How do you grip a protein surface made mostly of β-strands? Its exposed backbone needs hydrogen-bond partners, its greasy side chains need cover, and the histidines and charged residues among them need polar company. That is the problem posed by our target, a transposase IS200-like protein from Cyanophyceae.

Target sequence: MALWRLYYHLIWATKERQPLITCDRETQLYSYIIGKADELGSIIHAIGGVENHIHLVASIPPKLSISDFVQNIKGSSAHYLNHLSSEQDAFGWQRGYGVFSLVFLLLSQYILTFSYQVR

Starting minibinder, 82 residues: QSLHFEMVQDDDDEEEERFFNRQREIVEKAFEVFLRVQEEIGLEEIKRGETFRRLVEEIARKYGNPDAKPAVSATLTGLLAQ

In silico complex, binder last:
Amino acid sequence: MALWRLYYHLIWATKERQPLITCDRETQLYSYIIGKADELGSIIHAIGGVENHIHLVASIPPKLSISDFVQNIKGSSAHYLNHLSSEQDAFGWQRGYGVFSLVFLLLSQYILTFSYQVR
Amino acid sequence: QSLHFEMVQDDDDEEEERFFNRQREIVEKAFEVFLRVQEEIGLEEIKRGETFRRLVEEIARKYGNPDAKPAVSATLTGLLAQ
């Protein structure tokens, strides 16, 4: 038996690659993105990054385009972070993104492999 | 198994393009290693996880950031279907 799933590995940076994902923001940002993806009918299988960019591995329902998914996540997460505190630098994302389309039988092993490369 | 990369960016942002090209290289290298491991040990051994984990750690030591740590995993929904 062979089961193929289409997964997306998404990558994008903060505005001008500035170090805007501070330690305080990281947990809030990741938790928010996971919940927002769920609202969109999507699943975040992995999320991580450093101070100036993020990686996601996600399943997205066929009715939602990758572009619409990314725009929703970017727009809502930036809005959320900006409204949590006025004492940190304004949060913004770059406009573009990168995406790998993945067809895997063993997604968890892919995620583990990549986790060592992100940091 | 296959991996296909696309960028959606403004055409005139050279710093953005260099960023995405760097990320592409990192991910493609990790994917090539994953495929080699899968070919050498077979699907059933990969499902057990222990051998695969050891190989990933070896690869990270050789090619990755030595301070690298696992990213926080949020949800495993769908990953347990095997």

Every structure and outcome here is computed, with nothing measured at the bench. Each round mutates the running best binder, initially the starting design.

## Round 1: E6R, K69D

Binder E6 pairs its backbone with target V99, while binder K69 grazes target S115 and R119. Are E6R and K69D a help, a hindrance, or neither?

Prediction: A major hindrance.

The variant finds no reliable placement on the target, so contacts cannot tell us which charge reversal matters.

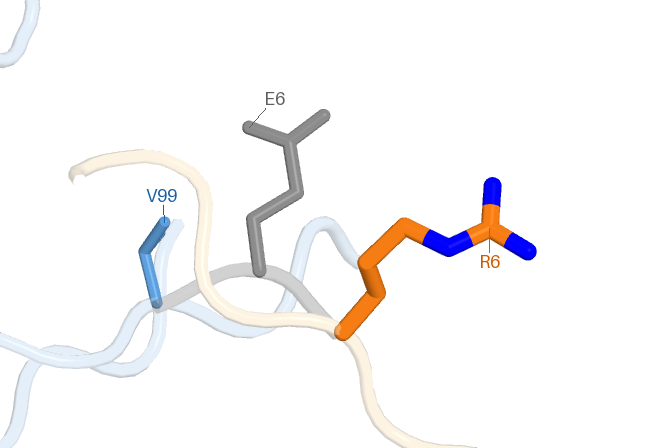
E6R overlaid on the earlier pose near target V99, with the old side chain gray, the new one orange and the target blue. Here and below, any dashes link polar atoms that lie close in one sampled model; the description keeps to bonds found in a majority of the models.

## Round 2: F20L, L76F

Binder F20, in the first helix, rests on target Q94, Y97 and G98; binder L76 has no consistent partner. Would binding be better or worse after F20L and L76F?

Prediction: Better, and both carry forward.

The smaller L20 keeps target Y97, and binder E16 gains a hydrogen bond to target G96's backbone. Leucine may leave this loop more room, though F76, still off the interface, could also contribute.

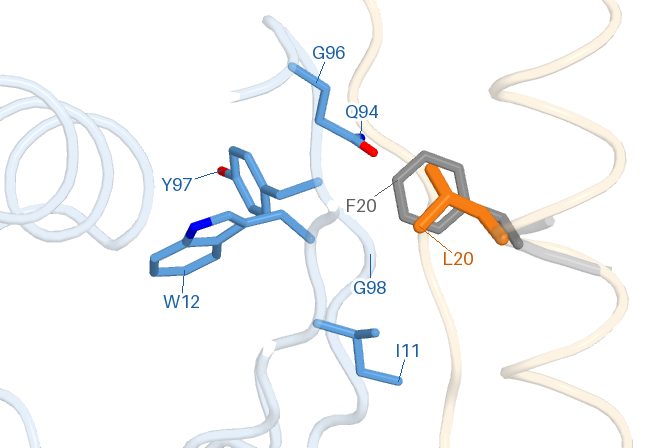
F20L among target I11, Q94, G96, Y97 and G98.

## Round 3: F19E, V33L

Binder F19 nestles against target A13, R17 and H53, and binder V33 against target T113. Judge F19E with V33L: does binding drop?

Prediction: Yes, it drops sharply.

No convincing complex forms. Burying a carboxylate in place of an aromatic ring is probably costly, although V33L may share the blame.

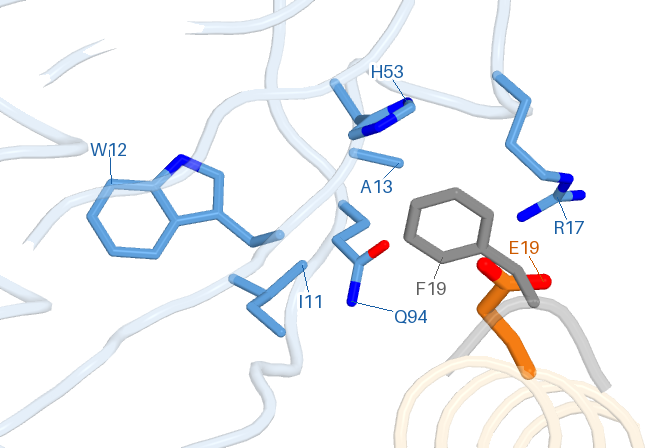
F19E overlaid on the earlier pose beside target A13, R17 and H53.

## Round 4: G64I, Q82K

Binder loop residues G64 and Q82 make no lasting target contact. Are G64I and Q82K bad news for binding?

Prediction: No, neither good nor bad, and neither is kept.

The new I64 only brushes target Q117 and binder K82 stays free, which probably explains the indifference.

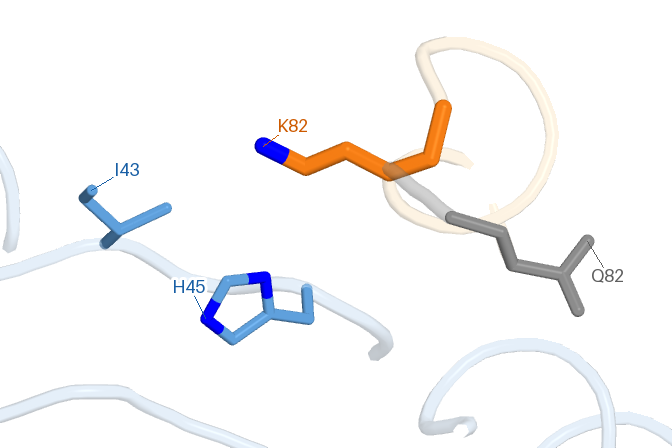
Q82K near target I43 and H45, with the old binder superimposed.

## Round 5: D67K, A68S, S73T

In the binder's fourth helix, D67 lacks a regular partner, while A68 and S73 skim target Y116 and I47, respectively. What is the verdict on D67K, A68S and S73T: help, hindrance, or neither?

Prediction: A big help, and all three join the running best.

The binder shifts. Its K67 lies against target V50 and forms a salt bridge with target E51, while its S68 and T73 hold no contacts. Binder P70 now meets target G49 and V50, and binder F31 meets target L102. The new seating plausibly explains the gain, but no single mutation can claim it.

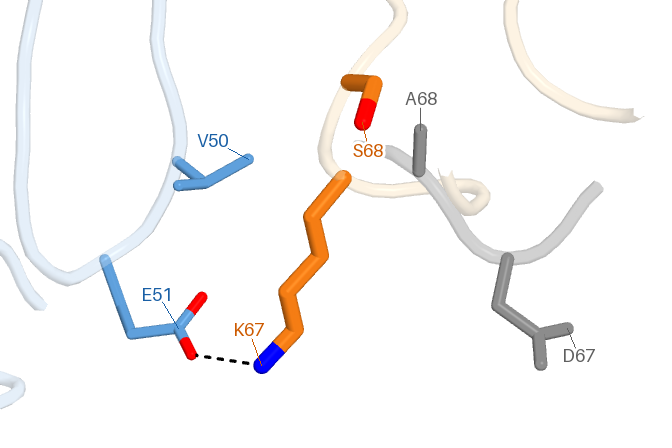
D67K and A68S near target V50 and E51, with the old binder superimposed.

## Round 6: H4I, A71Y

Binder H4 pairs its backbone with target S101, and binder A71 lightly touches target H9 and H55. Would the binder bind better or worse after H4I and A71Y?

Prediction: Much worse.

Binder I4 keeps the pairing and adds target V103. Binder Y71 presses on target H53 and H55, while binder K67 and P70 lose target V50. The bulky tyrosine may be prying their helix away.

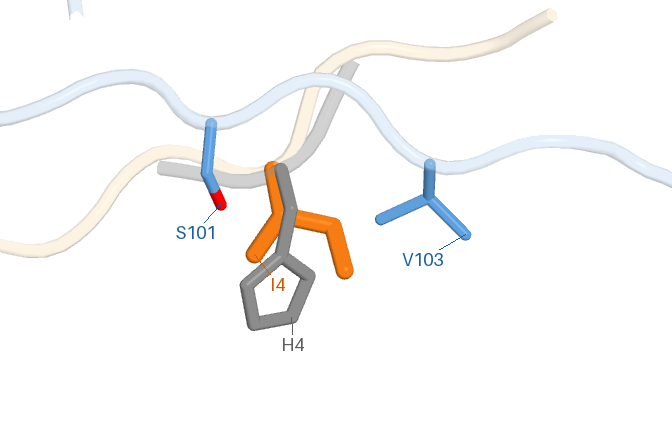
H4I beside target S101 and V103.

## Round 7: E6R, A81W

Binder E6 pairs with target V99, and binder A81 sits against target Y7. Does binding drop with E6R and A81W?

Prediction: No, it holds steady, and the running best stands.

Binder R6 retains the backbone bond and reaches target Y116; binder W81 covers target Y7 and H45. Binder E16 loses hydrogen bonds to target Q94 and G96, perhaps offsetting the additions.

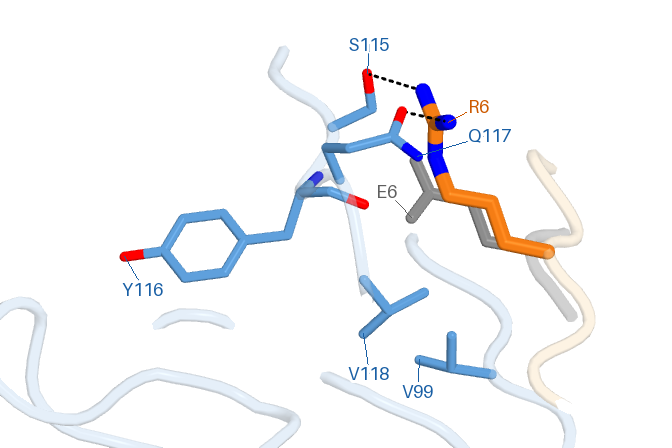
E6R near target V99 and Y116.

## Round 8: E16D, K67D

Binder E16 hydrogen-bonds to target Q94, R95 and G96, and binder K67 engages target V50 and E51. Are E16D and K67D bad news?

Prediction: No, nor good news, so both are set aside.

Binder D16 still touches target Q94 and forms a salt bridge with target R17. Binder D67 keeps target V50 but loses the bridge to E51, suggesting that this charge pair is dispensable or compensated for.

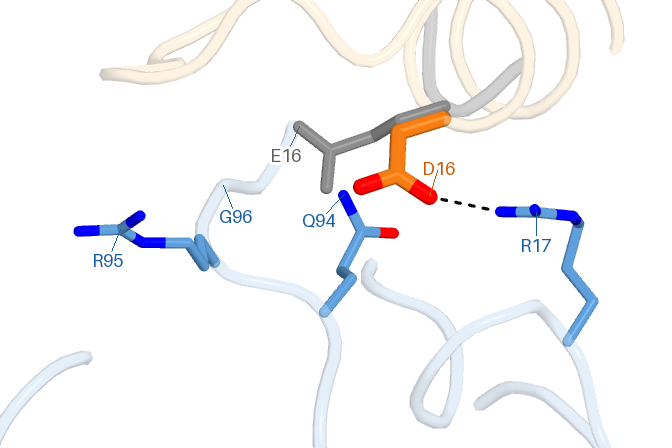
E16D among target R17, Q94, R95 and G96.

## Round 9: S2L, Q23E

Binder S2 pairs its backbone with target V103; binder Q23 touches target I11 and hydrogen-bonds to target H55. Do S2L and Q23E help, hinder, or neither?

Prediction: They help, and both carry forward.

Binder L2 gives up the backbone bond, but binder E23 keeps target I11 and hydrogen-bonds to both target H53 and H55. A carboxylate can accept bonds from two histidines at once, a plausible explanation, although Q23E is never tested alone.

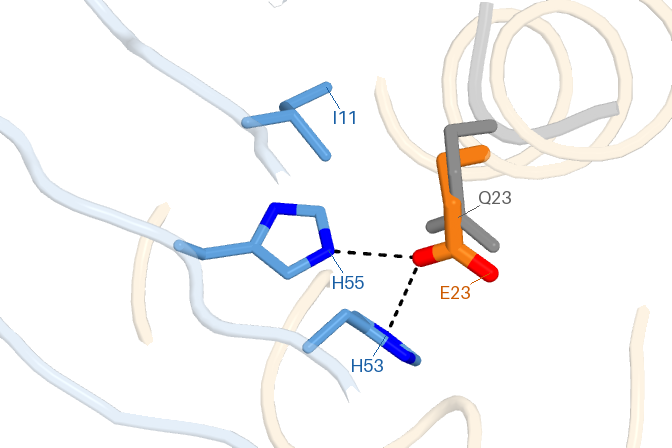
Q23E beside target I11, H53 and H55.

## Round 10: E6R, K69I, L80A

Binder E6 pairs with target V99, while binder K69 and L80 have no stable target contacts. Is binding better or worse after E6R, K69I and L80A?

Prediction: Far worse.

Binder R6 keeps its pairing, but the pose moves, separating binder L20 from target I11 and binder P70 from target G49. Contacts at the mutated sites do not explain this.

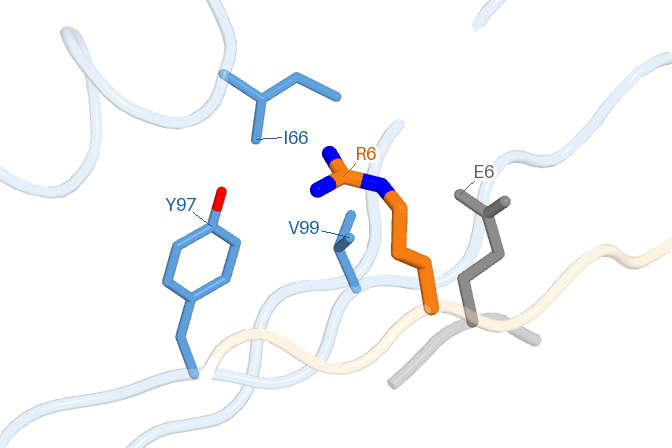
E6R with target I66, Y97 and V99.

## Round 11: E6R, L80A

Again binder E6 starts beside target V99, and binder L80 off the interface. Judge E6R and L80A by themselves: does binding drop?

Prediction: Yes, steeply.

The loss therefore does not require K69I. Binder R6 stays paired, yet the pose shifts, and binder F31 and K67 lose target L102 and V50, respectively. Perhaps L80 supports the binder's own fold.

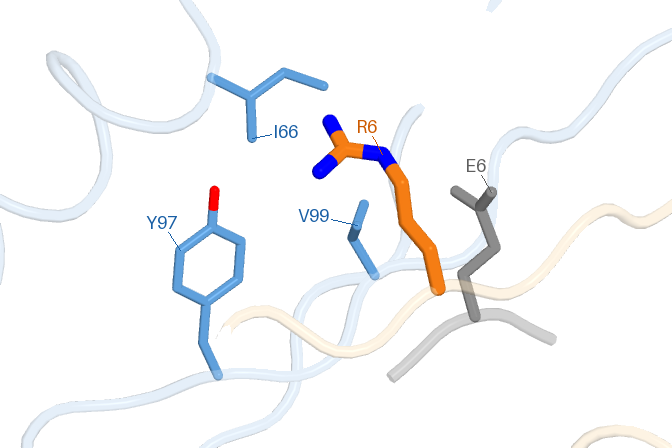
E6R beside target I66, Y97 and V99.

## Round 12: F31R, K69I

Binder F31 leans on target L102, and binder K69 has no fixed partner. Are F31R and K69I bad news for binding?

Prediction: Yes, they are bad news.

Neither new side chain holds the target, and binder L3 also loses target L102. Charged arginine is probably a poor cover for this greasy spot.

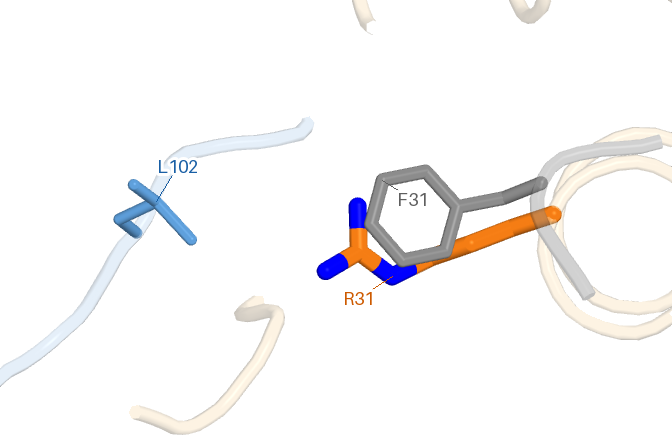
F31R near target L102.

## Round 13: Q1R, E16D, L20P

Binder Q1 grazes target F104, binder E16 engages target R17 and Q94, and binder L20 rests on target I11 and Y97. Your verdict on Q1R, E16D and L20P: help, hindrance, or neither?

Prediction: A severe hindrance.

The binder moves: its D16 loses contact, its P20 only skims target I11 and R17, and its R1 brushes target Y110. Proline, lacking the backbone NH that a helix needs, is the likeliest culprit.

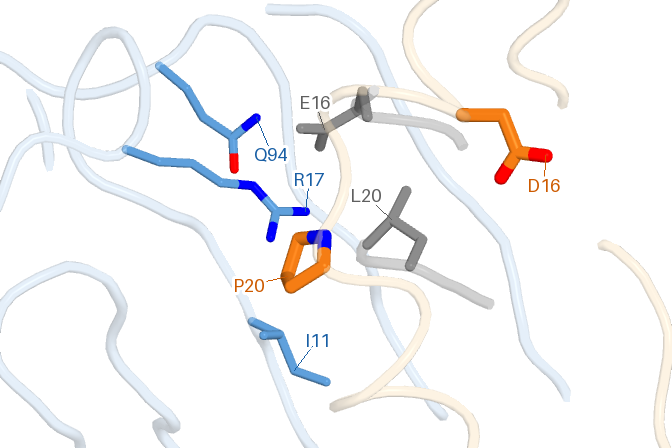
E16D and L20P near target I11, R17 and Q94, with the old binder superimposed.

## Round 14: E6R, Q9L, L80A

Binder E6 pairs with target V99, binder Q9 grazes target G96, and binder L80 has no steady partner. Would the design bind better or worse after E6R, Q9L and L80A?

Prediction: Much worse.

Binder R6 and L9 keep those contacts, but the pose shifts, pulling binder F31 off target L102 and binder K67 off target V50 and E51. An indirect effect of L80A again seems plausible.

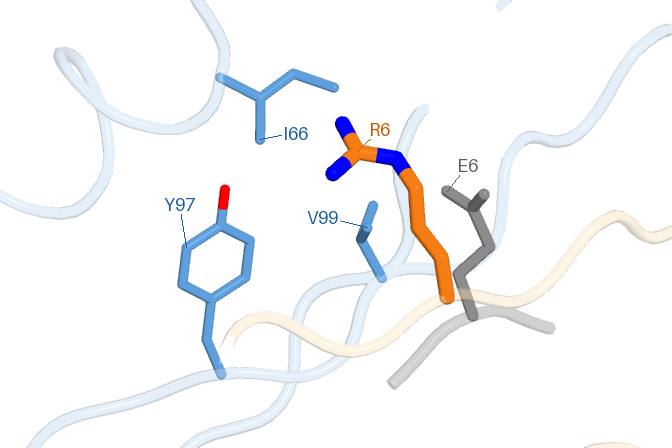
E6R near target I66, Y97 and V99.

## Round 15: E6R, M7I, Q9L

Binder E6 pairs with target V99, while binder M7 and Q9 skim the target from G96 to G98. Does binding drop with E6R, M7I and Q9L?

Prediction: No, it holds steady, and nothing is carried forward.

The pairing survives, and binder I7 and L9 remain peripheral. E6R and Q9L are tolerated here, strengthening the case against L80A.

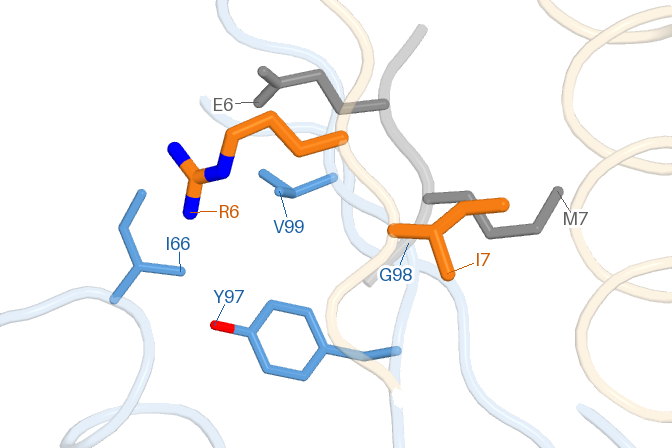
E6R and M7I beside target Y97, G98 and V99.

## Round 16: E6R, L20F, A74L

Binder E6 pairs with target V99, binder L20 touches target I11 and Y97, and binder A74 brushes target H9, A46, H55 and V57. Are E6R, L20F and A74L bad news?

Prediction: Yes, binding weakens.

Binder R6 stays paired, and binder F20 returns to target Q94, Y97 and G98. Binder L74 presses on target A46, I47, H55 and V57, while binder E23 loses its packing against target H55. Crowding by either larger hydrophobic residue could be responsible.

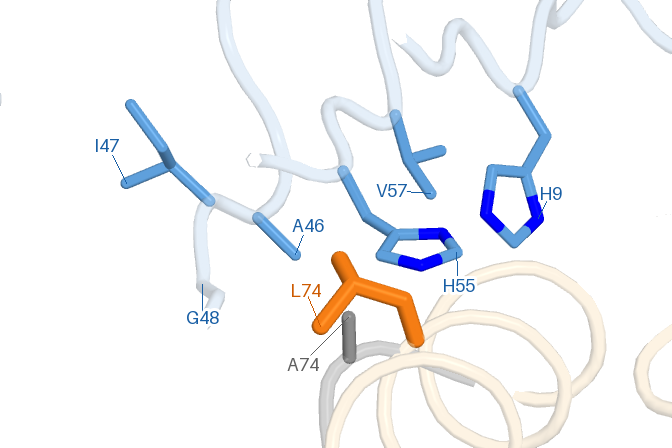
A74L among target H9, A46, I47, H55 and V57.

## Round 17: E6R, M7I

Binder E6 pairs with target V99, and binder M7 lightly touches target Y97 and G98. Are E6R and M7I a help, a hindrance, or neither?

Prediction: Neither, really, so the running best stands.

Those contacts persist, presumably because strand pairing relies on backbone atoms, which both mutations preserve.

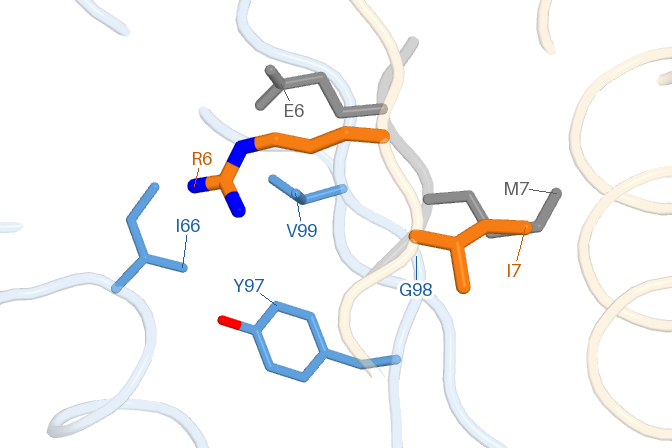
E6R and M7I near target I66, Y97, G98 and V99.

## What this target wants

The overall best comes from round 9 and is predicted to bind far better than the start. It carries S2L, F20L, Q23E, D67K, A68S, S73T and L76F.

Final sequence: QLLHFEMVQDDDDEEEERFLNREREIVEKAFEVFLRVQEEIGLEEIKRGETFRRLVEEIARKYGNPKSKPAVTATFTGLLAQ

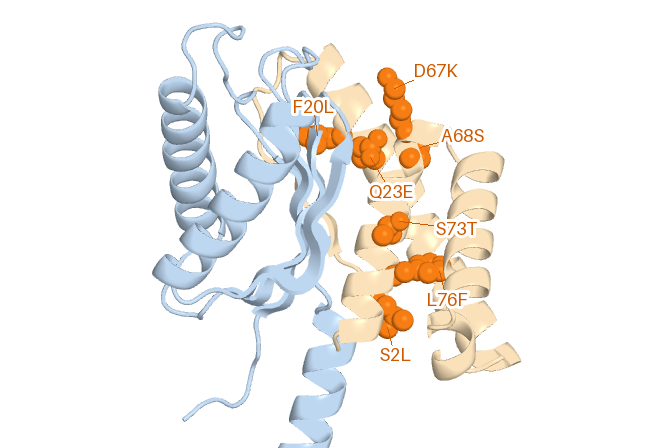
The final complex, with the target pale blue, the binder pale orange and changed side chains as orange spheres.

The predictions favor a binder strand whose positions 4, 6 and 8 pair with target S101, V99 and Y97. Around it they favor hydrophobic cover: binder L3, F5, V27 and F31 over the region of target F100 and L102, and an aromatic F19 with a compact L20 around target I11.

Polar partners complete the modelled fit, with binder E23 meeting target H53 and H55, and acidic binder D10 and E16 meeting target R95 and R17. Binder K67 and P70 seat the fourth helix on target V50, though the lysine's charge appears negotiable.

Because mutations always come in groups, the warnings are inferences. In the binder, the predictions favor avoiding charge at 19 and 31, proline at 20 and bulk at 71 and 74. They also favor keeping L80, which seems to matter even without a steady hold on the target.